# Designing a minibinder against a Filifactor DUF503 protein

The target was a DUF503 domain-containing protein from Filifactor.

Target sequence: MKIGILEITLLLYEVNSLKEKRIILKSLIQKLKNRYNISISEISYNDVWKNAKIGIAAVSNSKSHLDSTLDHILDFIDTDGRMEMIDVKREVIL

Starting binder: MEEEFEEEEELSPAELEEYIEEAEEFLRNLREELEIVAEEQDSLAFQGDDEEADELRRVIEFIDRIIDEAERHLRRLRRRRRQ

Computed backbone of the complex, before any changes:
């Protein structure tokens, strides 16, 4: 069993309210859950509504598949026009 | 910042419940993963594989931090549900 964990801090472009932040995050989280076999949630409470932190957990029997899944998730977020990843922490347990 | 607290009133009860369930599911899954890693860490330490056990210790601390953050997030959501 291989386990992969991502902790990602996002800067959300042109967000003017907490409601707009939550709409974008829900959209992102749902898209990732639909594409990848992962567990994912927003994991921060902060006073800055343009920032958000999400946690992602994935498991696989294959290290290469796990690494590929995490890479694809990061690429998916990186190409989203609504946000920027400003910090990424990644741990893989073999 | 004060605007963020006032915007808590803009979430519908159904939306709030959905976010709570999502955080609860994530925490449940992450706690299960932590248990697996902790069992492996104990096994490696018992076998004298201290370097590998130490690496898992750092991962456990990382997962614990994420759990703490998710729990704080969940408490915030539950408090709003009571309002």

All structures and binding changes here were computed, with a score for each predicted interface standing in for lab measurements.

## The N-terminal loop and the middle of helix 1

The first candidate, E7→L + L30→M, scored level with the starting design. In the binder's loop, E7 had hydrogen-bonded to the backbone of target L18, which leucine only brushed. In helix 1, methionine settled against target I5, which L30 had hardly reached. The two effects may have cancelled, and the start remained the running best.

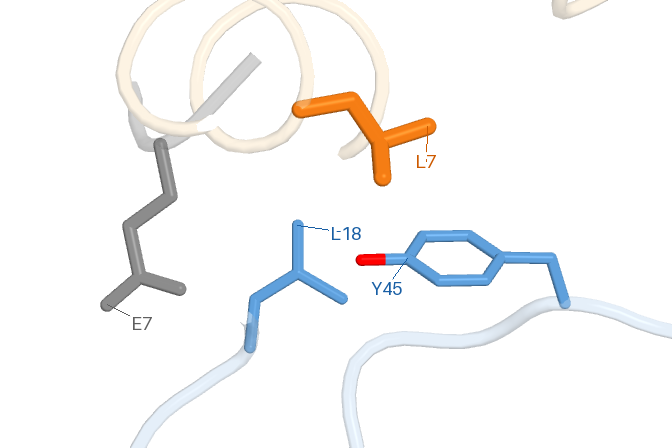
E7→L near target L18 and Y45, with the old binder laid onto the new pose, the old side chain gray, the new one orange and target residues blue. Dashes in these pictures mark polar contacts in a single prediction; a bond that most other predictions lack is treated as absent in the text.

F26→Y + N29→S, both in helix 1, brought a predicted loss. Binder F26 had lain across target S39, I40, S41, I43 and G55. Tyrosine kept most of that patch, leaving I40 and adding a hydrogen bond to the backbone of I56. Serine retained N29's hydrogen bond to target S39 but not its packing. Either mutation could have been responsible.

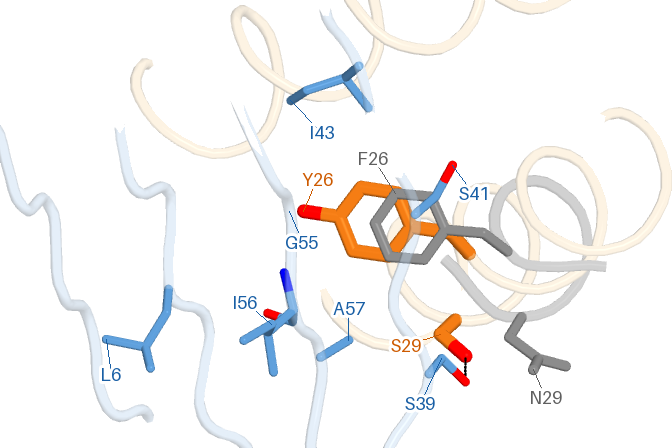
F26→Y + N29→S beside target S39, S41, I43, G55 and I56.

E25→K made no appreciable difference to the score. Neither side chain at this helix 1 position held a lasting contact with the target, which probably explains why reversing the charge was tolerated.

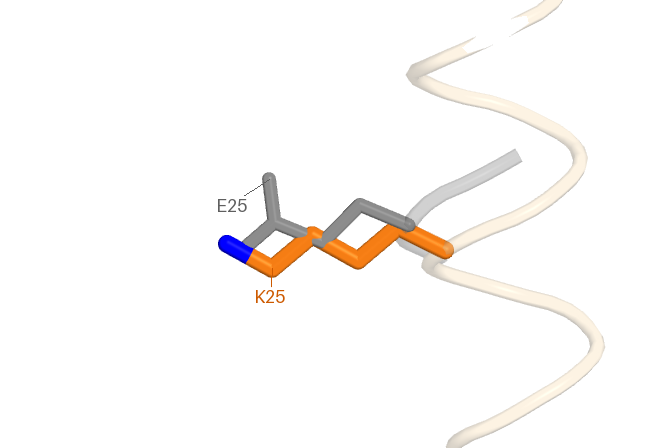
E25→K, with no target residue near enough to draw.

M1→E + F26→V was far inferior by the score. The model could no longer place the binder reliably. Since binder M1 had made no stable contact, suspicion fell on position 26, where a small, branched valine could hardly cover the ring's footprint.

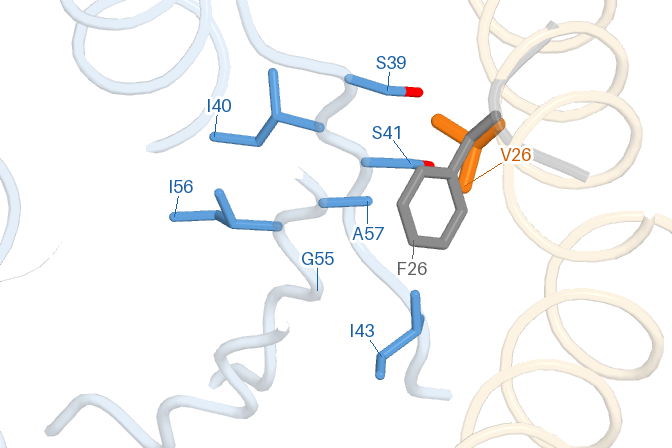
F26→V laid onto the earlier design's pose, near target S39, I40, S41, I43 and G55.

For M1→Y + F26→K, the predicted loss was large. The binding pose again became uncertain. Lysine would have put a flexible, charged chain on an uncharged patch, although the accompanying mutation prevented a clean attribution.

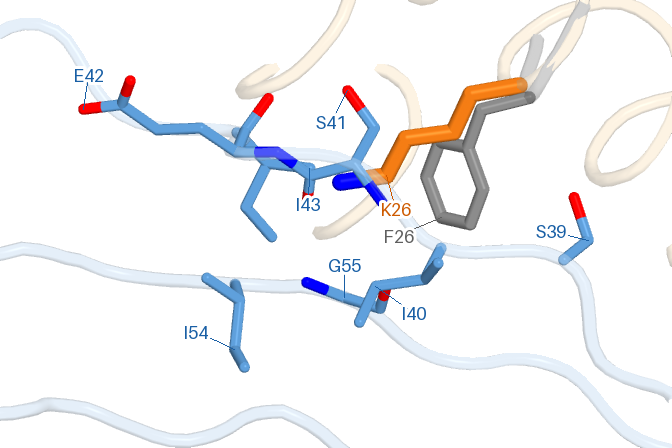
F26→K laid onto the earlier design's pose, near target S39, S41, I43 and G55.

## Helix 1 and the target's strands

E40→H was superior by the score and became the running best. Both side chains, late in helix 1, merely grazed the target's last residue, L94, and binder Y19 lost its packing on target R22. These contacts did not explain the gain.

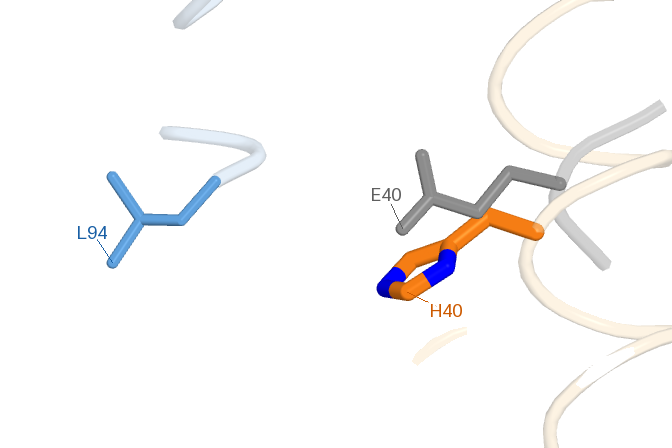
E40→H beside target L94.

E22→D + F62→H left the score about where it was, and was not kept. Aspartate in helix 1 formed a salt bridge with target K33, where E22 had only skimmed the surface. In helix 2, F62 had packed on target I5, E7, K89 and E91. Histidine stayed against the last two and hydrogen-bonded to both glutamates, so polar contacts may have made up for the lost hydrophobic one.

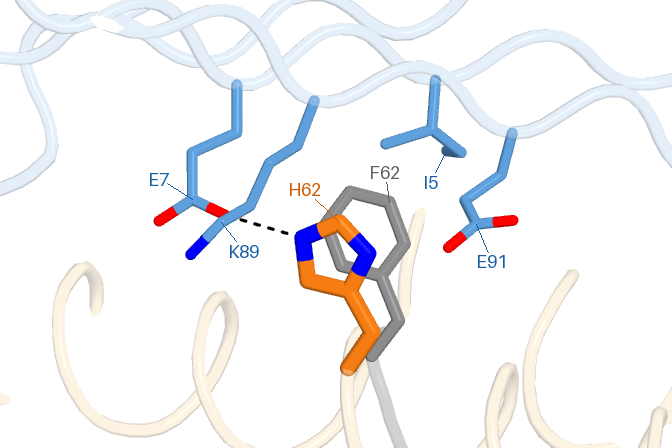
F62→H among target I5, E7, K89 and E91.

F26→M, on its own, produced a large predicted loss. Phenylalanine's contacts, by then including target I56, gave way to an unreliable pose. Methionine is hydrophobic too, so this suggested that the patch needed the broad, rigid face of a ring.

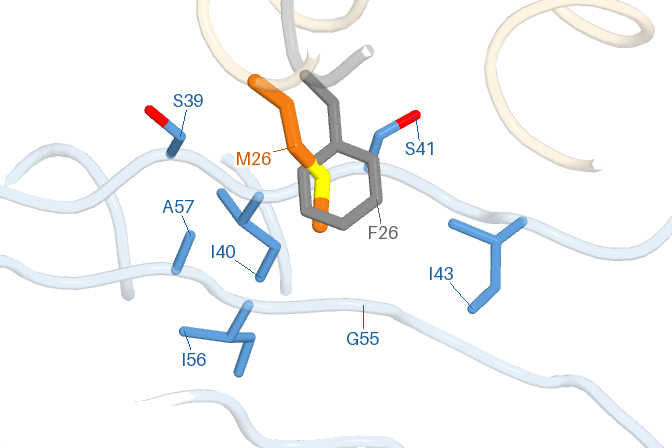
F26→M near target S39, I40, S41, I43, G55 and I56.

The candidate I36→M tied with the running best and was set aside. The longer side chain reached from helix 1 to pack on target I3, which isoleucine had scarcely touched, but the added contact brought no predicted benefit.

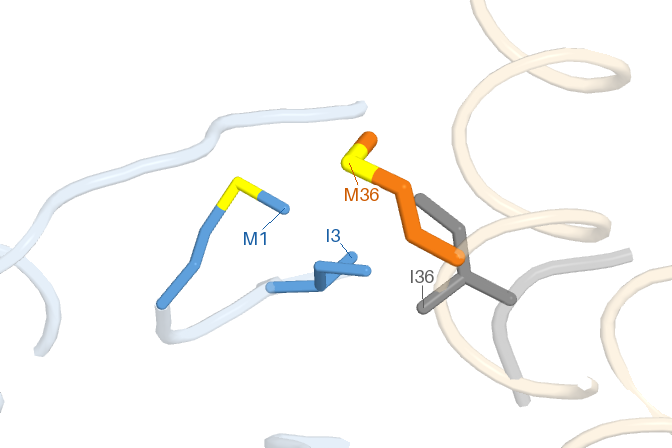
I36→M beside target M1 and I3.

E25→N + E33→W proved inferior by the score. Asparagine came lightly against target S39, while tryptophan extended E33's packing on target I3 to A57 and V59. The fuller contacts did not account for the loss, though tryptophan may have been too bulky to sit comfortably.

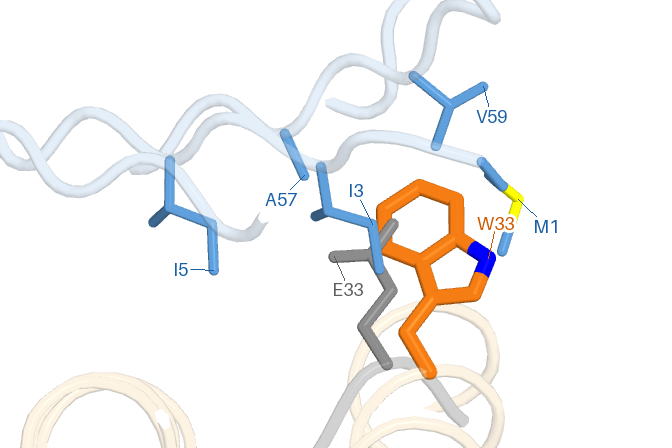
E33→W near target I3, A57 and V59.

## Helix 2 and the N-terminal loop

A large predicted loss followed E9→Q + E69→P. In the binder's loop, E9 had packed on target L18 and hydrogen-bonded through its backbone to R22; glutamine held neither contact. In helix 2, proline gave up E69's salt bridge to target K53, and binder H73 lost its contacts with target I43 and S44. Proline lacks the backbone hydrogen a helix needs, so distortion plausibly contributed.

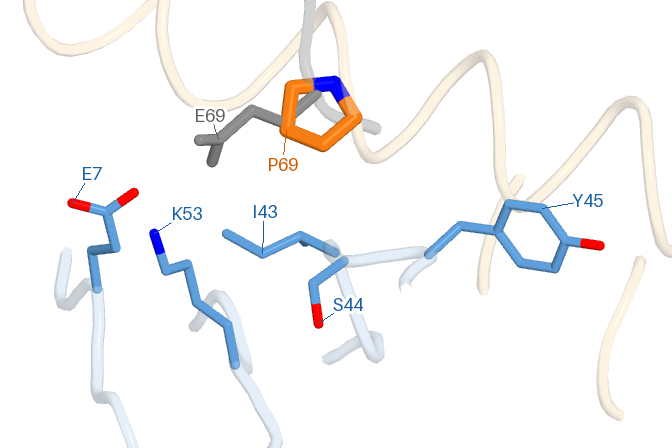
E69→P near target E7, I43 and K53.

I63→L gave a predicted loss. Isoleucine had lightly touched target I93, whereas leucine packed on target I5, and binder R65 gained a salt bridge to target E7. Nothing in these contacts explained the decline, but side-chain shape appeared to matter at this helix 2 position.

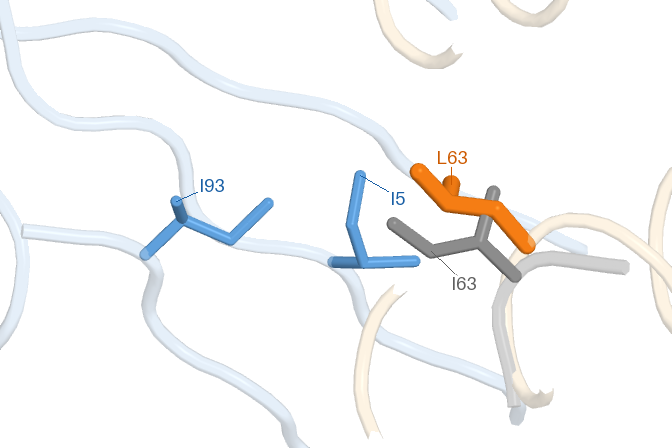
I63→L with target I5 and I93.

With E8→V + L11→I, the score held steady and the running best stood. Valine dropped E8's faint contacts with target S17, K19 and R22, while isoleucine packed on R22 as leucine had. The binder's loop seemed tolerant at both positions.

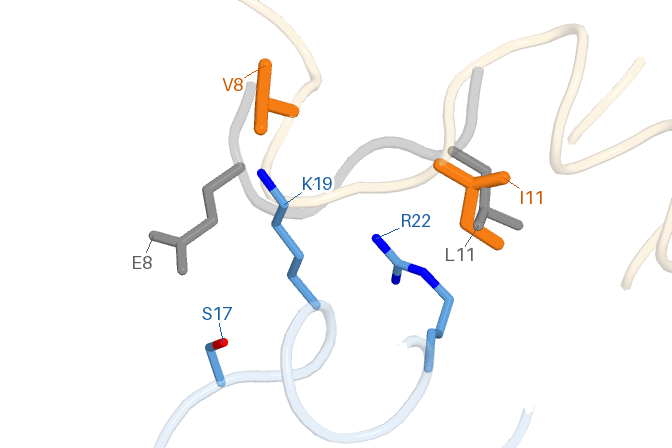
E8→V + L11→I near target S17, K19 and R22.

I66→G + R80→E, both in helix 2, was much inferior by the score. Glutamate turned an unfavorable like-charge pairing with target R22 into a salt bridge, but glycine removed I66's packing on target E7. Glycine also tends to destabilize helices, making it the likelier culprit, though it was never tested alone.

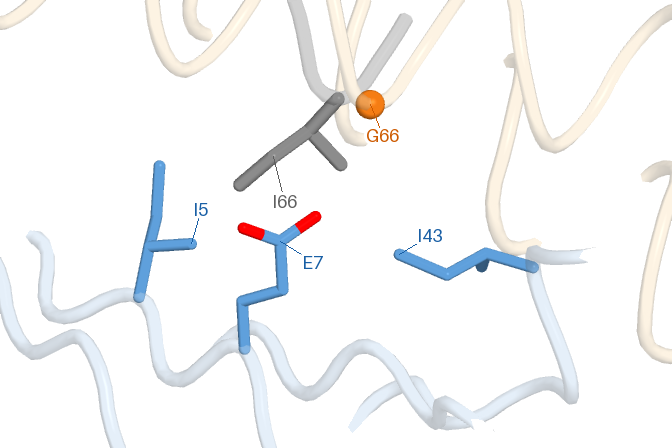
I66→G near target I5, E7 and I43.

## Where the two helices meet the target

E8→M + A23→L delivered a predicted gain and was carried forward. Methionine only brushed target L18. In helix 1, alanine had hardly reached target S41, whereas leucine packed on target I43, a natural hydrophobic partner. Binder E15 also gained a salt bridge to target K19, and binder L11 and Y19 picked up packing on target L18 and R22, respectively. The benefit could have been spread across these changes.

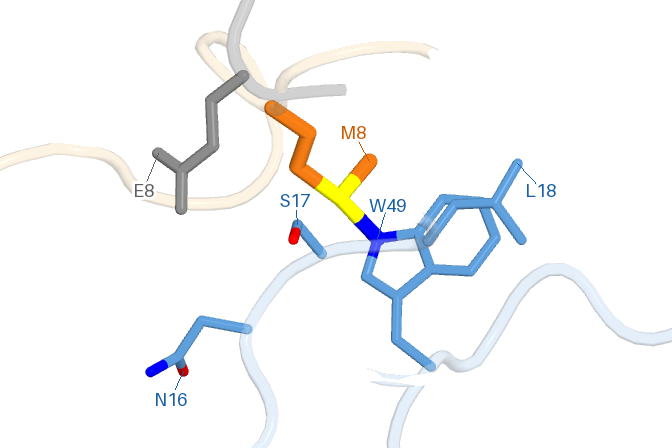
E8→M near target N16, S17, L18 and W49, with the old binder laid onto the new pose.

M8→P + V59→S was superior by the score, and replaced the running best. Proline made no lasting target contact, though it may have stiffened the loop. In helix 2, serine preserved valine's packing on target E91 and I93 and added a hydrogen bond to E91. A hydroxyl suits that partly charged site, but its share of the gain was not isolated.

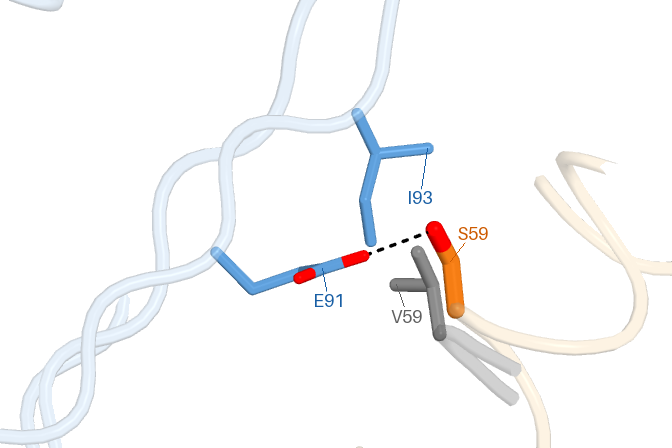
V59→S beside target E91 and I93.

F26→Y + E33→H yielded neither a predicted gain nor a loss, and was not adopted. Tyrosine covered the same target residues as phenylalanine, and histidine matched glutamate's packing on target I3 and V59. This fitted the idea that position 26 needed a ring. It also hinted that N29→S lay behind the earlier tyrosine candidate's loss, although the two backgrounds differed.

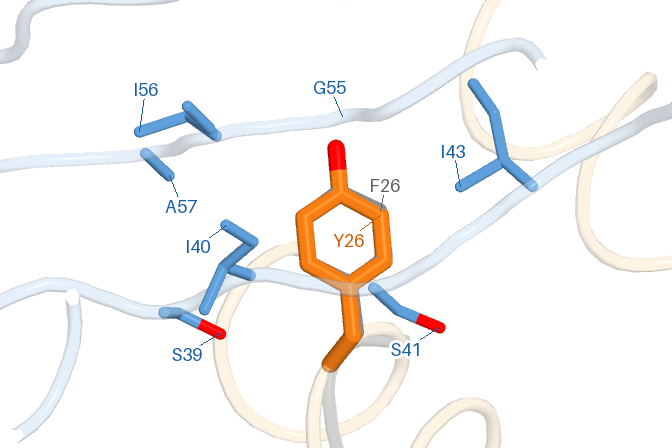
F26→Y against target S39, I40, S41, I43, G55 and I56.

E33→L + H73→A registered a predicted gain and was kept. Leucine met target I3 and V59 as glutamate had, but without pressing a charge against hydrophobic side chains. In helix 2, alanine left target I43 while staying against S44 and Y45. The smaller residue may have made room for binder Y19, which gained a hydrogen bond to the backbone of target S44 as binder E69 lost contact with that residue. Binder H40 and L56 also packed on target L94. Either mutation, or both, could have driven the gain.

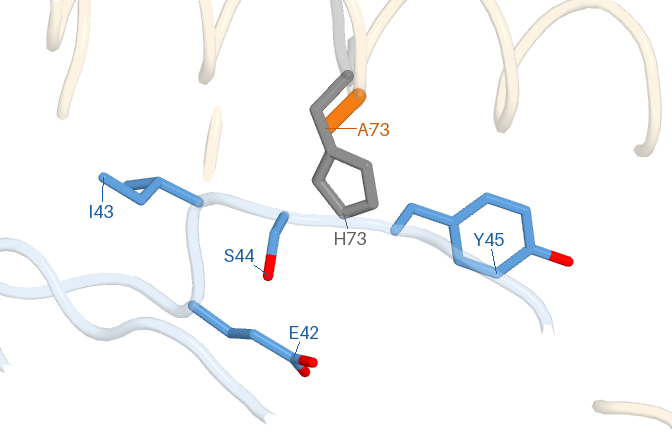
H73→A near target E42, I43, S44 and Y45.

## What the target asks of a binder

That last candidate was the best overall, far superior to the start by the score and with a confidently predicted interface. It carried E8→P + A23→L + E33→L + E40→H + V59→S + H73→A.

Final binder: MEEEFEEPEELSPAELEEYIEELEEFLRNLRELLEIVAEHQDSLAFQGDDEEADELRRSIEFIDRIIDEAERALRRLRRRRRQ

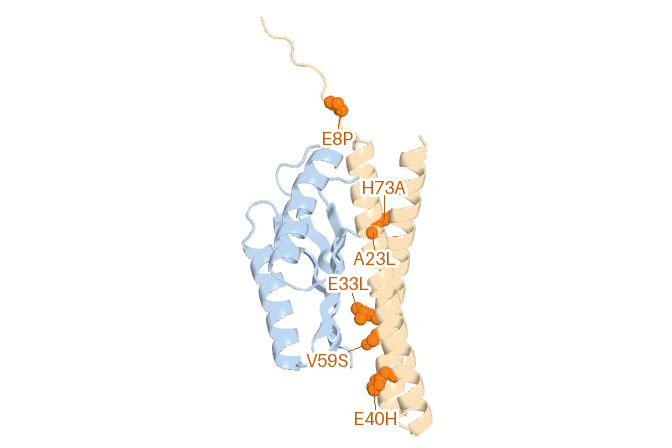
The final complex, with the target pale blue, the binder pale orange and side chains differing from the start shown as orange spheres.

Above all, the predictions favored an aromatic ring at binder position 26, lying over target S39, I40, S41, I43, G55 and I56, with binder N29 alongside to hydrogen-bond to S39. The best design paired hydrophobic residues with the target's strands: binder L33 with target I3 and V59, binder I63 with target I93, and binder F62 with target I5 and its charged neighbors. Binder I66 rested on target E7, while binder H40 and L56 met target L94.

Around this core, the favored design used polar or small side chains: binder S59 for target E91, binder A73 beside target S44 and Y45, and binder Y19 for hydrogen bonds to target E42 and S44. Binder glutamates 15, 18, 22 and 69 formed salt bridges with target K19, K26, R22 and K53, respectively.

The predictions argued against non-aromatic residues at binder position 26 and leucine at 63. Less directly, since these came in pairs of mutations, they disfavored tryptophan at 33, glycine at 66 and proline at 69. Extra contacts alone were no guarantee of a predicted gain.